Changing a nanobody against an unannotated Actinomycetota protein

The target, an unannotated protein from Actinomycetota: MGQTAGMDRSNPSLGCTYFNQLSYRYVAGDADAILELDVTDDLRGPNGGVHAGITSVLADVAGAMAIAARTERGGATSSVSVHCLAPAKVGPLRATANMLRASKNSAIADVQVTDVGNDGRLVAVAHITCGLFAAS

The starting binder, a nanobody (VHH): QVQLQESGGGLVQPGGSLRLSCAASGSPFIFDFMGWYRQDPGKGRELVALIDSRGRANYAGSVKGRFTISRDNAKNTVYLEMSSLKPEDTAVYYCNALRFPTPSIFNAFWGQGTQVTVSS

In silico complex, binder last:
């Protein structure tokens, strides 16, 4: 994660280093953004499935990437709505995100999370709403 | 203030090669993702290639095997090596960078674009 030599990664932006510990990757495909997250044992709750909080963070980031690609703007999440439909057991988890709508200063994305290693079973659906920053 | 500056575009014959560069200035951090999009006149932008901070690359199907994305985190620069160029690759190529200071905040940066023209 932070193994690349070069630029100073101790950015004082007050960013959450927890996000940098997740082993996610971008996947090219037919959606505004697709992220995959490898499932490791430290992500599991007592029932052996991936904790819903992890699924929620994956959806939030995927939705933000979709909104960024479509609006060409940065932003901040204002709402994360996640419905967990089935246990996420095997992985990788794939979050497929598409922007549904943008207004002047807000946007919403749809995210579907599937368990690729369990025949692509749909494990969660989410809507991510963001406030948009002024164009850079 | 972060600014992205592309270079390396130009006119090339089919089968030729070009190397695009995009340097980020004003950034004390490396980006979570850097990449290239392209746009034909009258059409929307399409993702060409994206590379994360660990160097993992992903490509659109139309360029896979012909284009290589790489990044130099020390120079805060992303590159696109384009080979076996086709007339269909003609477009304005835009550099893009994304940063997530937290999972709930994202910053998106774009360059001004550089023209690539492939003509016989």
């Amino acid at each position: 994660m932070g193994q690349t030599a070069g630029m100073d990664r101790s950015n004082p932006s007050l960013g959450c280093t927890y996000f940098n510990q997740l082993s996610y990757r971008y996947v090219a495909g037919d959606a505004d953004a697709i992220l995959e997250l490898d499932v490791t044992d430290d992500l599991r709750g007592p029932n052996g499935g991936v904790h819903a909080g992890i699924t929620s963070v994956l959806a939030d980031v995927a939705g933000a990437m979709a909104i960024a690609a479509r609006t060409e703007r940065g932003g901040a999440t204002s709402s994360v709505s996640v419905h967990c439909l089935a246990p996420a057991k095997v992985g990788p988890l794939r979050a497929t995100a598409n922007m549904l709508r943008a207004s002047k200063n807000s946007a919403i994305a749809d995210v579907q999370v599937t368990d690729v290693g369990n025949d692509g079973r749909l494990v969660a659906v989410a809507h991510i709403t963001c406030g948009l920053f002024a164009a850079s | 203030q972060v600014q992205l500056q592309e270079s390396g575009g130009g006119l090339v014959q089919p089968g030729g090669s070009l190397r695009l560069s995009c340097a980020a200035s004003g950034s004390p951090f490396i980006f979570d993702f850097m990449g290239w999009y392209r746009q034909d006149p009258g059409k929307g932008r399409e993702l060409v290639a994206l590379i994360d901070s660990r160097g993992r690359a992903n490509y659109a199907g139309s360029v896979k095997g012909r284009f290589t994305i790489s990044r130099d985190n020390a120079k805060n620069t992303v590159y696109l090596e384009m080979s076996s160029l086709k007339p269909e690759d003609t477009a304005v190529y835009y550099c893009n960078a994304l940063r997530f200071p937290t999972p709930s905040i994202f910053n998106a940066f774009w360059g001004q674009g550089t023209q690539v023209t492939v003509s016989s």

The site includes a target helix bearing Asp60, Val61, Ala64 and Met65, a loop from Ser23 to Ala28, and a stretch from Glu72 to Thr77. Numbering runs sequentially along each chain, not by an antibody scheme. All structures and binding outcomes here are computed predictions, not measurements. Each trial alters the working design, the best so far, and is compared with it.

Trial 1. In the binder's CDR3, Ser104 hydrogen-bonds to target Asp60 and pairs backbones with Thr77, while Phe109 has no stable contact. Would Ser104Phe+Phe109Ser make the binder hold more firmly? Result: No, the predicted hold is weaker. Phe104 keeps the backbone bond and rests against Thr77, but loses the Asp60 bond. Removing the serine hydroxyl is the likely cost, though the changes are not tested separately.

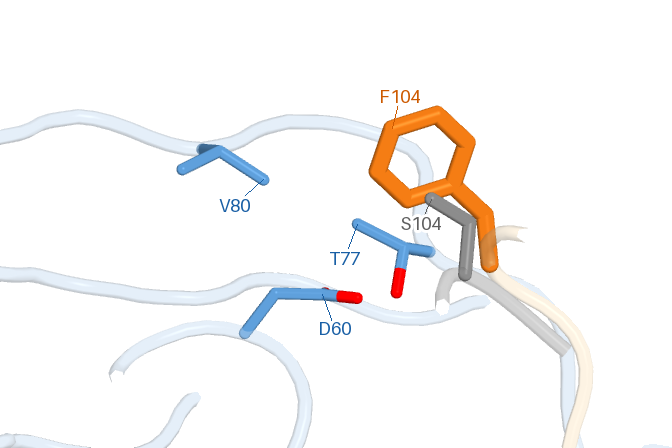
Ser104Phe near target Asp60 and Thr77, with the old side chain gray, the new one orange and target residues blue. Dashes in these pictures mark polar contacts in a single prediction; the text counts only contacts that most of the models share.

Trial 2. Neither Ser53 nor Gly55, in the binder's CDR2, touches the target consistently. Would Ser53Asp+Gly55Leu be an upgrade for binding? Result: Yes, a predicted upgrade, and both changes are kept. Asp53 forms a salt bridge with target Arg9, as does binder Asp32, while Leu55 finds no lasting partner. Charge pairing plausibly helps, but neither change can be credited alone.

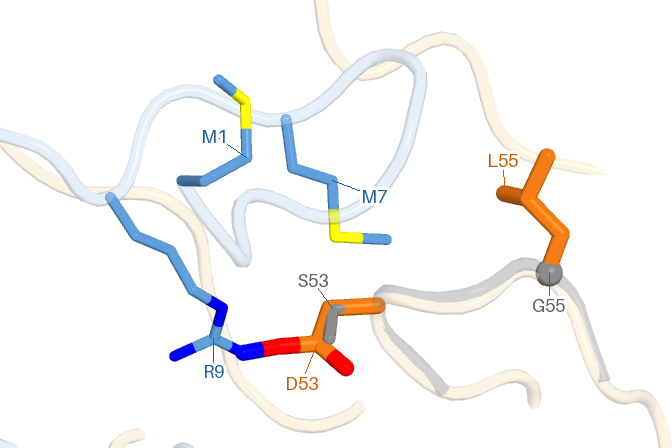
Ser53Asp+Gly55Leu with target Met1, Met7 and Arg9.

Trial 3. Binder Pro103, in CDR3, sits against target Val57. Would Pro103Tyr mature affinity? Result: No, it erodes predicted affinity. The tyrosine reaches target Tyr18 and Phe19, but binder Ser104 loses its bond to Asp60. The compact, rigid proline may hold the loop in a shape that allows this bond.

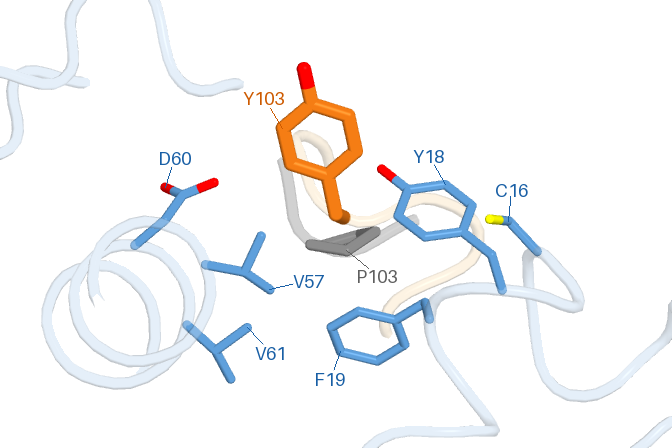
Pro103Tyr with target Tyr18, Phe19, Val57 and Asp60.

Trial 4. Binder Phe106, in CDR3, contacts target Ala64, Ile67, Ala68, Gly74, Gly75 and Cys130. Is binding gained or reduced with Phe106Ile? Result: Gained, in the prediction, and Ile106 joins the working design. It gives up Ile67, Ala68 and Cys130, picks up target Met65, and preserves a backbone hydrogen bond to Gly75. A smaller, branched hydrophobe may fit more comfortably between the helix and the glycines.

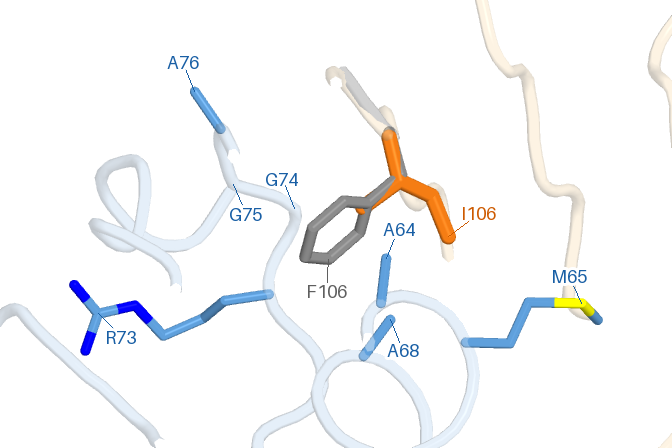
Phe106Ile with target Ala64, Met65, Gly74 and Gly75.

Trial 5. Binder Leu50, in CDR2, leans on target Tyr26. With Leu50Met, would the binder hold more firmly? Result: No, the modelled hold is about the same, so leucine stays. Methionine also meets Tyr26, while contacts elsewhere come and go. Either hydrophobic side chain seems able to cover the ring.

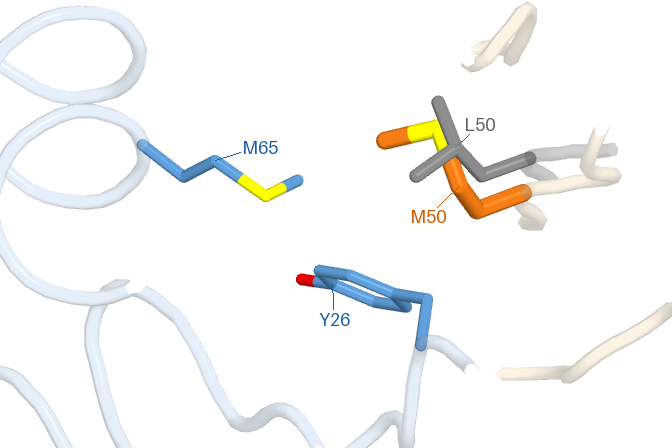
Leu50Met with target Tyr26 and Met65.

Trial 6. Binder Leu98, in CDR3, only grazes target Met65. Suppose Leu98Lys is swapped in: is that an upgrade? Result: No, a large predicted downgrade. Lysine lies against Met65, and binder Phe33 loses contact with target Tyr24. The likely penalty is a charge placed in nonpolar surroundings without a partner to offset it.

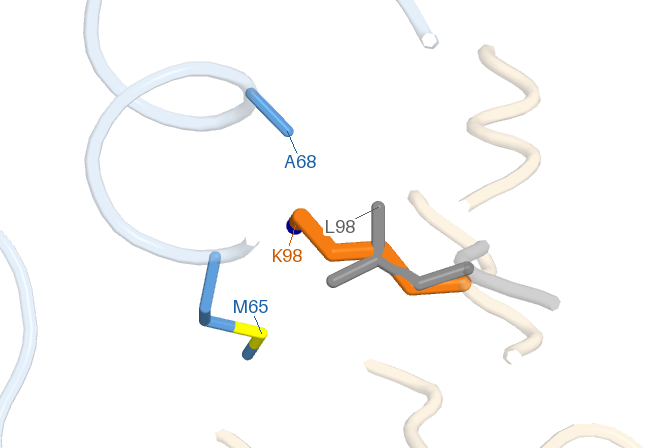
Leu98Lys with target Met65 and Ala68.

Trial 7. Binder Asn58, in CDR2, touches target Tyr26 and Val27 and hydrogen-bonds to the backbone of Tyr26 and Ala28. Is Asn58Thr an affinity-maturing change? Result: No, computed affinity stays flat, and the change is dropped. Threonine still touches Tyr26 and bonds to Ala28. The lost bond to Tyr26 apparently carries little net value.

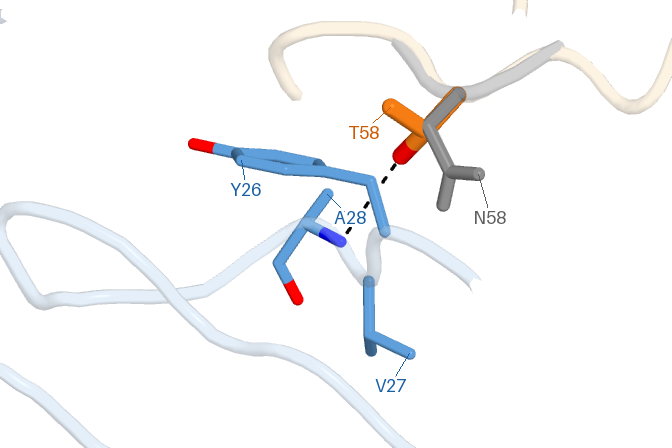
Asn58Thr with target Tyr26, Val27 and Ala28.

Trial 8. Binder Phe29, in CDR1, brushes target Leu14. Arg56, in CDR2, bonds to the backbone of target Tyr24 and lies against the like-charged Arg25. Is binding gained or reduced with Phe29Met+Arg56Asn? Result: Neither; predicted binding is about unchanged, and the working design stands. Neither new residue keeps a stable contact. Relief from repulsion might offset the lost interactions, or both positions may simply matter little.

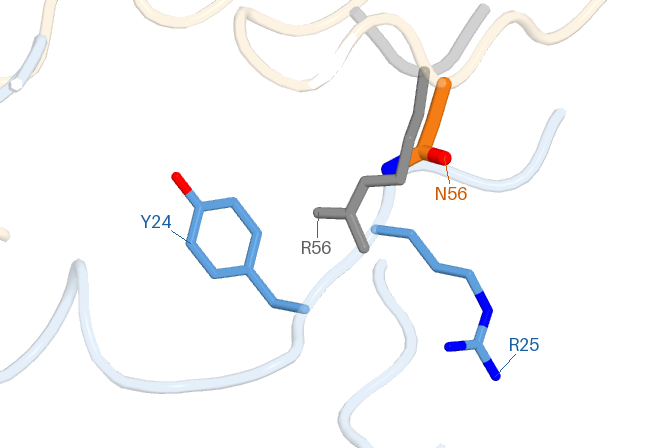
Arg56Asn with target Tyr24 and Arg25.

Trial 9. Binder Phe33, in CDR1, nestles among target Tyr24, Tyr26 and Met65. Would Phe33Tyr give a firmer hold? Result: No, it is predicted to hold about as before, so phenylalanine stays. Tyrosine retains Tyr26 and Met65 and bonds to the Tyr24 backbone. Binder Arg56 trades its own bond there for one to target Ser23. The preserved ring probably matters more than the added hydroxyl.

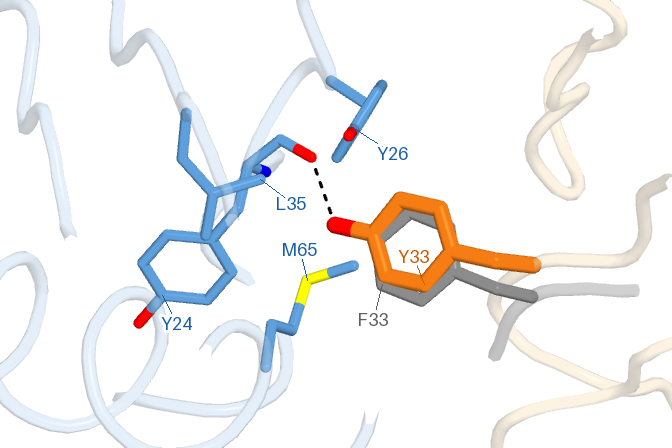
Phe33Tyr with target Tyr24, Tyr26, Leu35 and Met65.

Trial 10. Binder Leu50 still rests on target Tyr26. Would swapping in Leu50Gly be an upgrade? Result: No, a large downgrade in modelled binding. Glycine makes no lasting contact, and binder Phe33 loses both Tyr24 and Met65 on the target. Since methionine is tolerated, the position seems to need hydrophobic bulk, both to meet Tyr26 and to support Phe33.

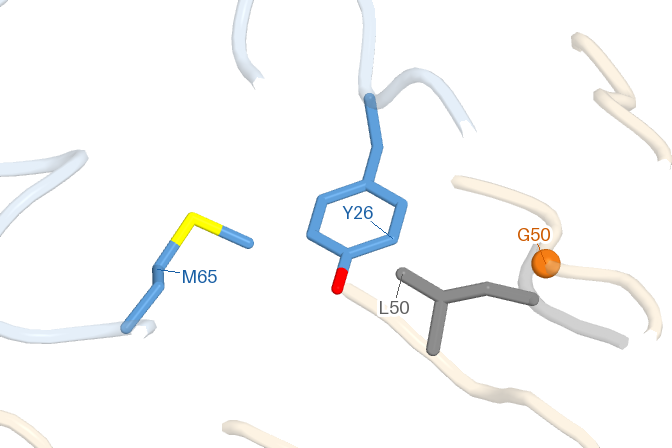
Leu50Gly with target Tyr26 and Met65.

Trial 11. Binder Pro103 now touches target Cys16, Phe19 and Val57, while binder Ile106 meets Ala64, Met65, Gly74 and Gly75. Would Pro103Leu+Ile106Phe mature affinity? Result: No, predicted affinity erodes sharply. Leu103 keeps Phe19 and Val57, Phe106 resumes its earlier contacts, and binder Ser104 again loses its bond to Asp60. Undoing trial 4 probably costs something, and replacing the proline may add to it.

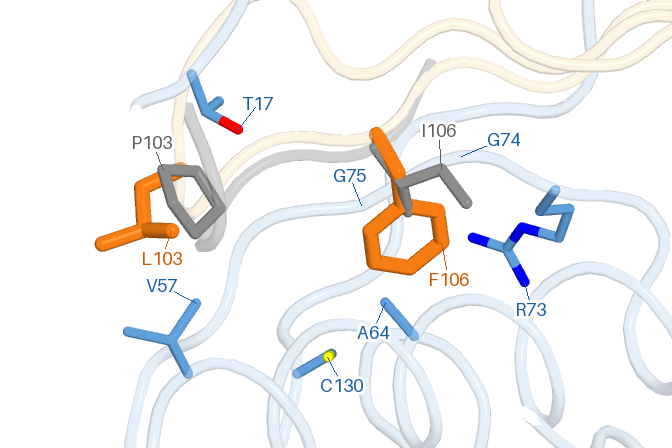
Pro103Leu+Ile106Phe with target Val57, Ala64, Gly75 and Cys130.

Trial 12. Binder Asn58 retains its bonds to the backbone of target Tyr26 and Ala28, and its contact with Tyr26 and Val27. Is binding gained or reduced with Asn58Ala? Result: Predicted binding is gained, and Ala58 is carried forward. Alanine loses the bonds but still touches Tyr26 and Val27, and binder Arg56 gains a bond to target Ser23. Perhaps the bonds made by asparagine or threonine fail to repay the cost of shedding water, whereas a methyl group fits cheaply.

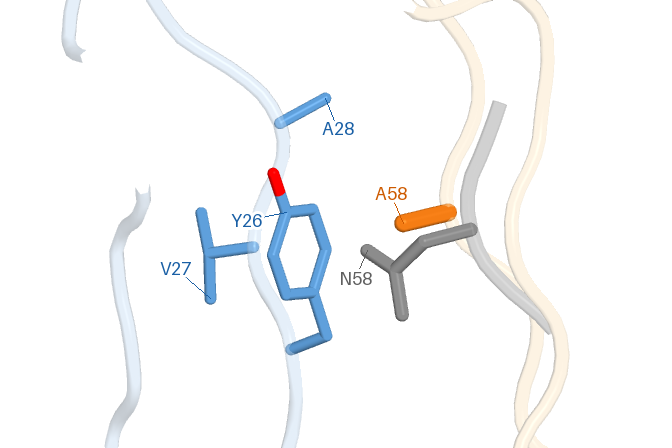
Asn58Ala with target Tyr26, Val27 and Ala28.

Trial 13. Binder Phe33 now contacts target Tyr26 and Met65. Would the binder hold more firmly with Phe33Met? Result: No, the expected hold is far weaker. Methionine keeps only Tyr26, and the binder shifts on the target. Binder Leu47, Leu50 and Ala58 all lose Tyr26, although Asp52 gains it. A flat aromatic ring seems to organize this patch in a way a flexible chain cannot.

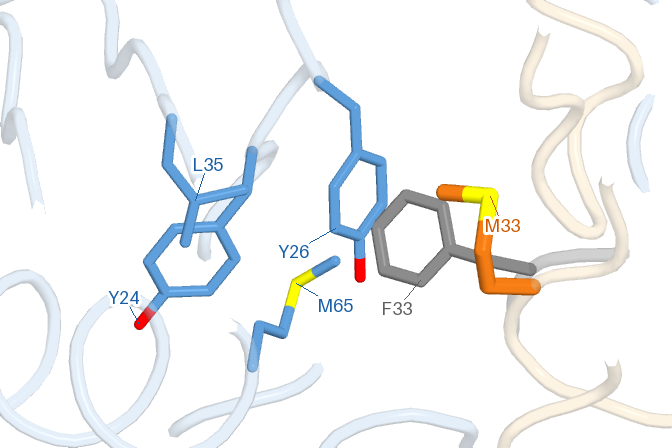
Phe33Met with target Tyr24, Tyr26, Leu35 and Met65.

Trial 14. Binder Pro103 lies against target Phe19 and Val57, and its neighbor Ser104 bonds to target Asp60 and Thr77. Would Pro103Ala+Ser104Ile be an upgrade? Result: No, a large computed downgrade. Ala103 loses both hydrophobic contacts and merely skims Asp60. Ile104 touches Thr77 and keeps the backbone pairing, but has no hydroxyl for Asp60. Either loss, or both, could explain the drop.

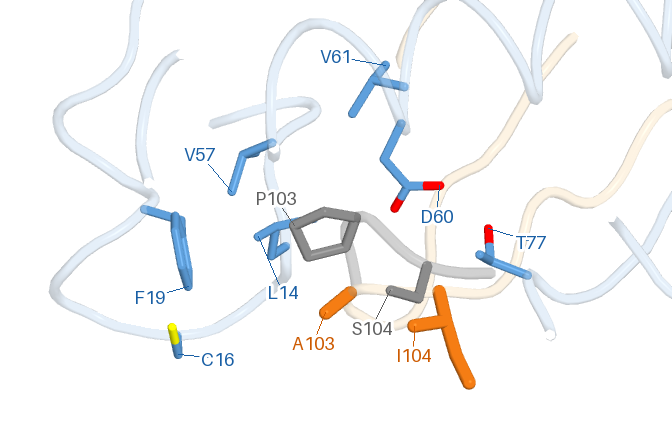
Pro103Ala+Ser104Ile with target Phe19, Val57, Asp60 and Thr77.

Trial 15. Binder Tyr59, in CDR2, has only glancing contact with target Ala28. Does Tyr59Met mature affinity? Result: No, predicted affinity stays flat, and tyrosine remains. Methionine is just as marginal at Ala28, suggesting that this side chain contributes little to the interface.

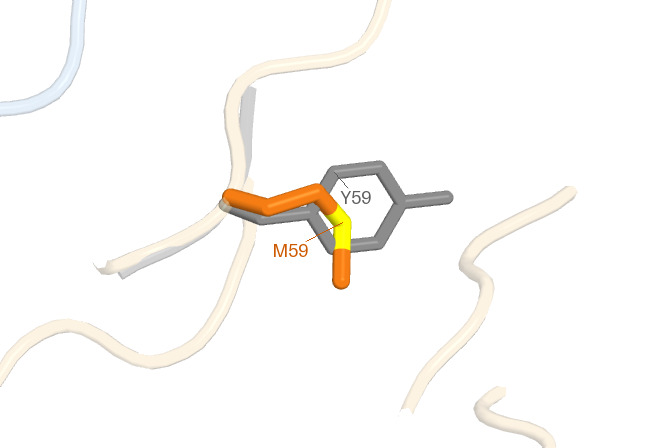
Tyr59Met, with no target residue near enough to draw.

The best design overall comes from trial 12 and carries Ser53Asp+Gly55Leu+Asn58Ala+Phe106Ile. It is predicted to bind far better than the start, with a confidently modelled interface.

Its sequence: QVQLQESGGGLVQPGGSLRLSCAASGSPFIFDFMGWYRQDPGKGRELVALIDDRLRAAYAGSVKGRFTISRDNAKNTVYLEMSSLKPEDTAVYYCNALRFPTPSIINAFWGQGTQVTVSS

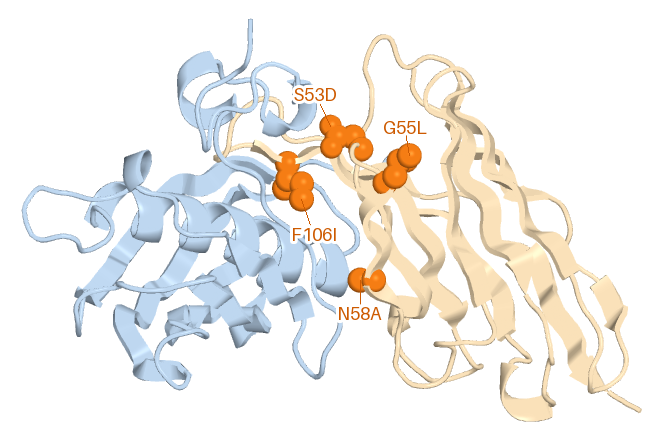
The final complex, with the target pale blue, the binder pale orange and side chains that differ from the start as orange spheres.

What does this target want from a binder? Around target Tyr26, Val27 and Met65, the predictions favor an aromatic ring at binder position 33, leucine or methionine at 50, and a small alanine at 58. Along the target helix and the Gly75 to Thr77 strand, they favor proline at binder position 103, serine at 104 to bond with Asp60, and isoleucine over phenylalanine at 106. Binder Leu47, Phe100 and Ile105 add hydrophobic contacts, and Arg45 and Trp110 engage target Glu72, though no trial tests these positions. Binder Asp53 and Leu55 are favored as a pair, but the salt bridges to target Arg9 are not among the final contacts, so the reason is uncertain.

The predictions disfavor losing the ring at binder position 33, removing the side chain at 50, and placing lysine at 98. They also disfavor disturbing Pro103 and Ser104: every variant that alters either loses the bond to target Asp60 and fares worse.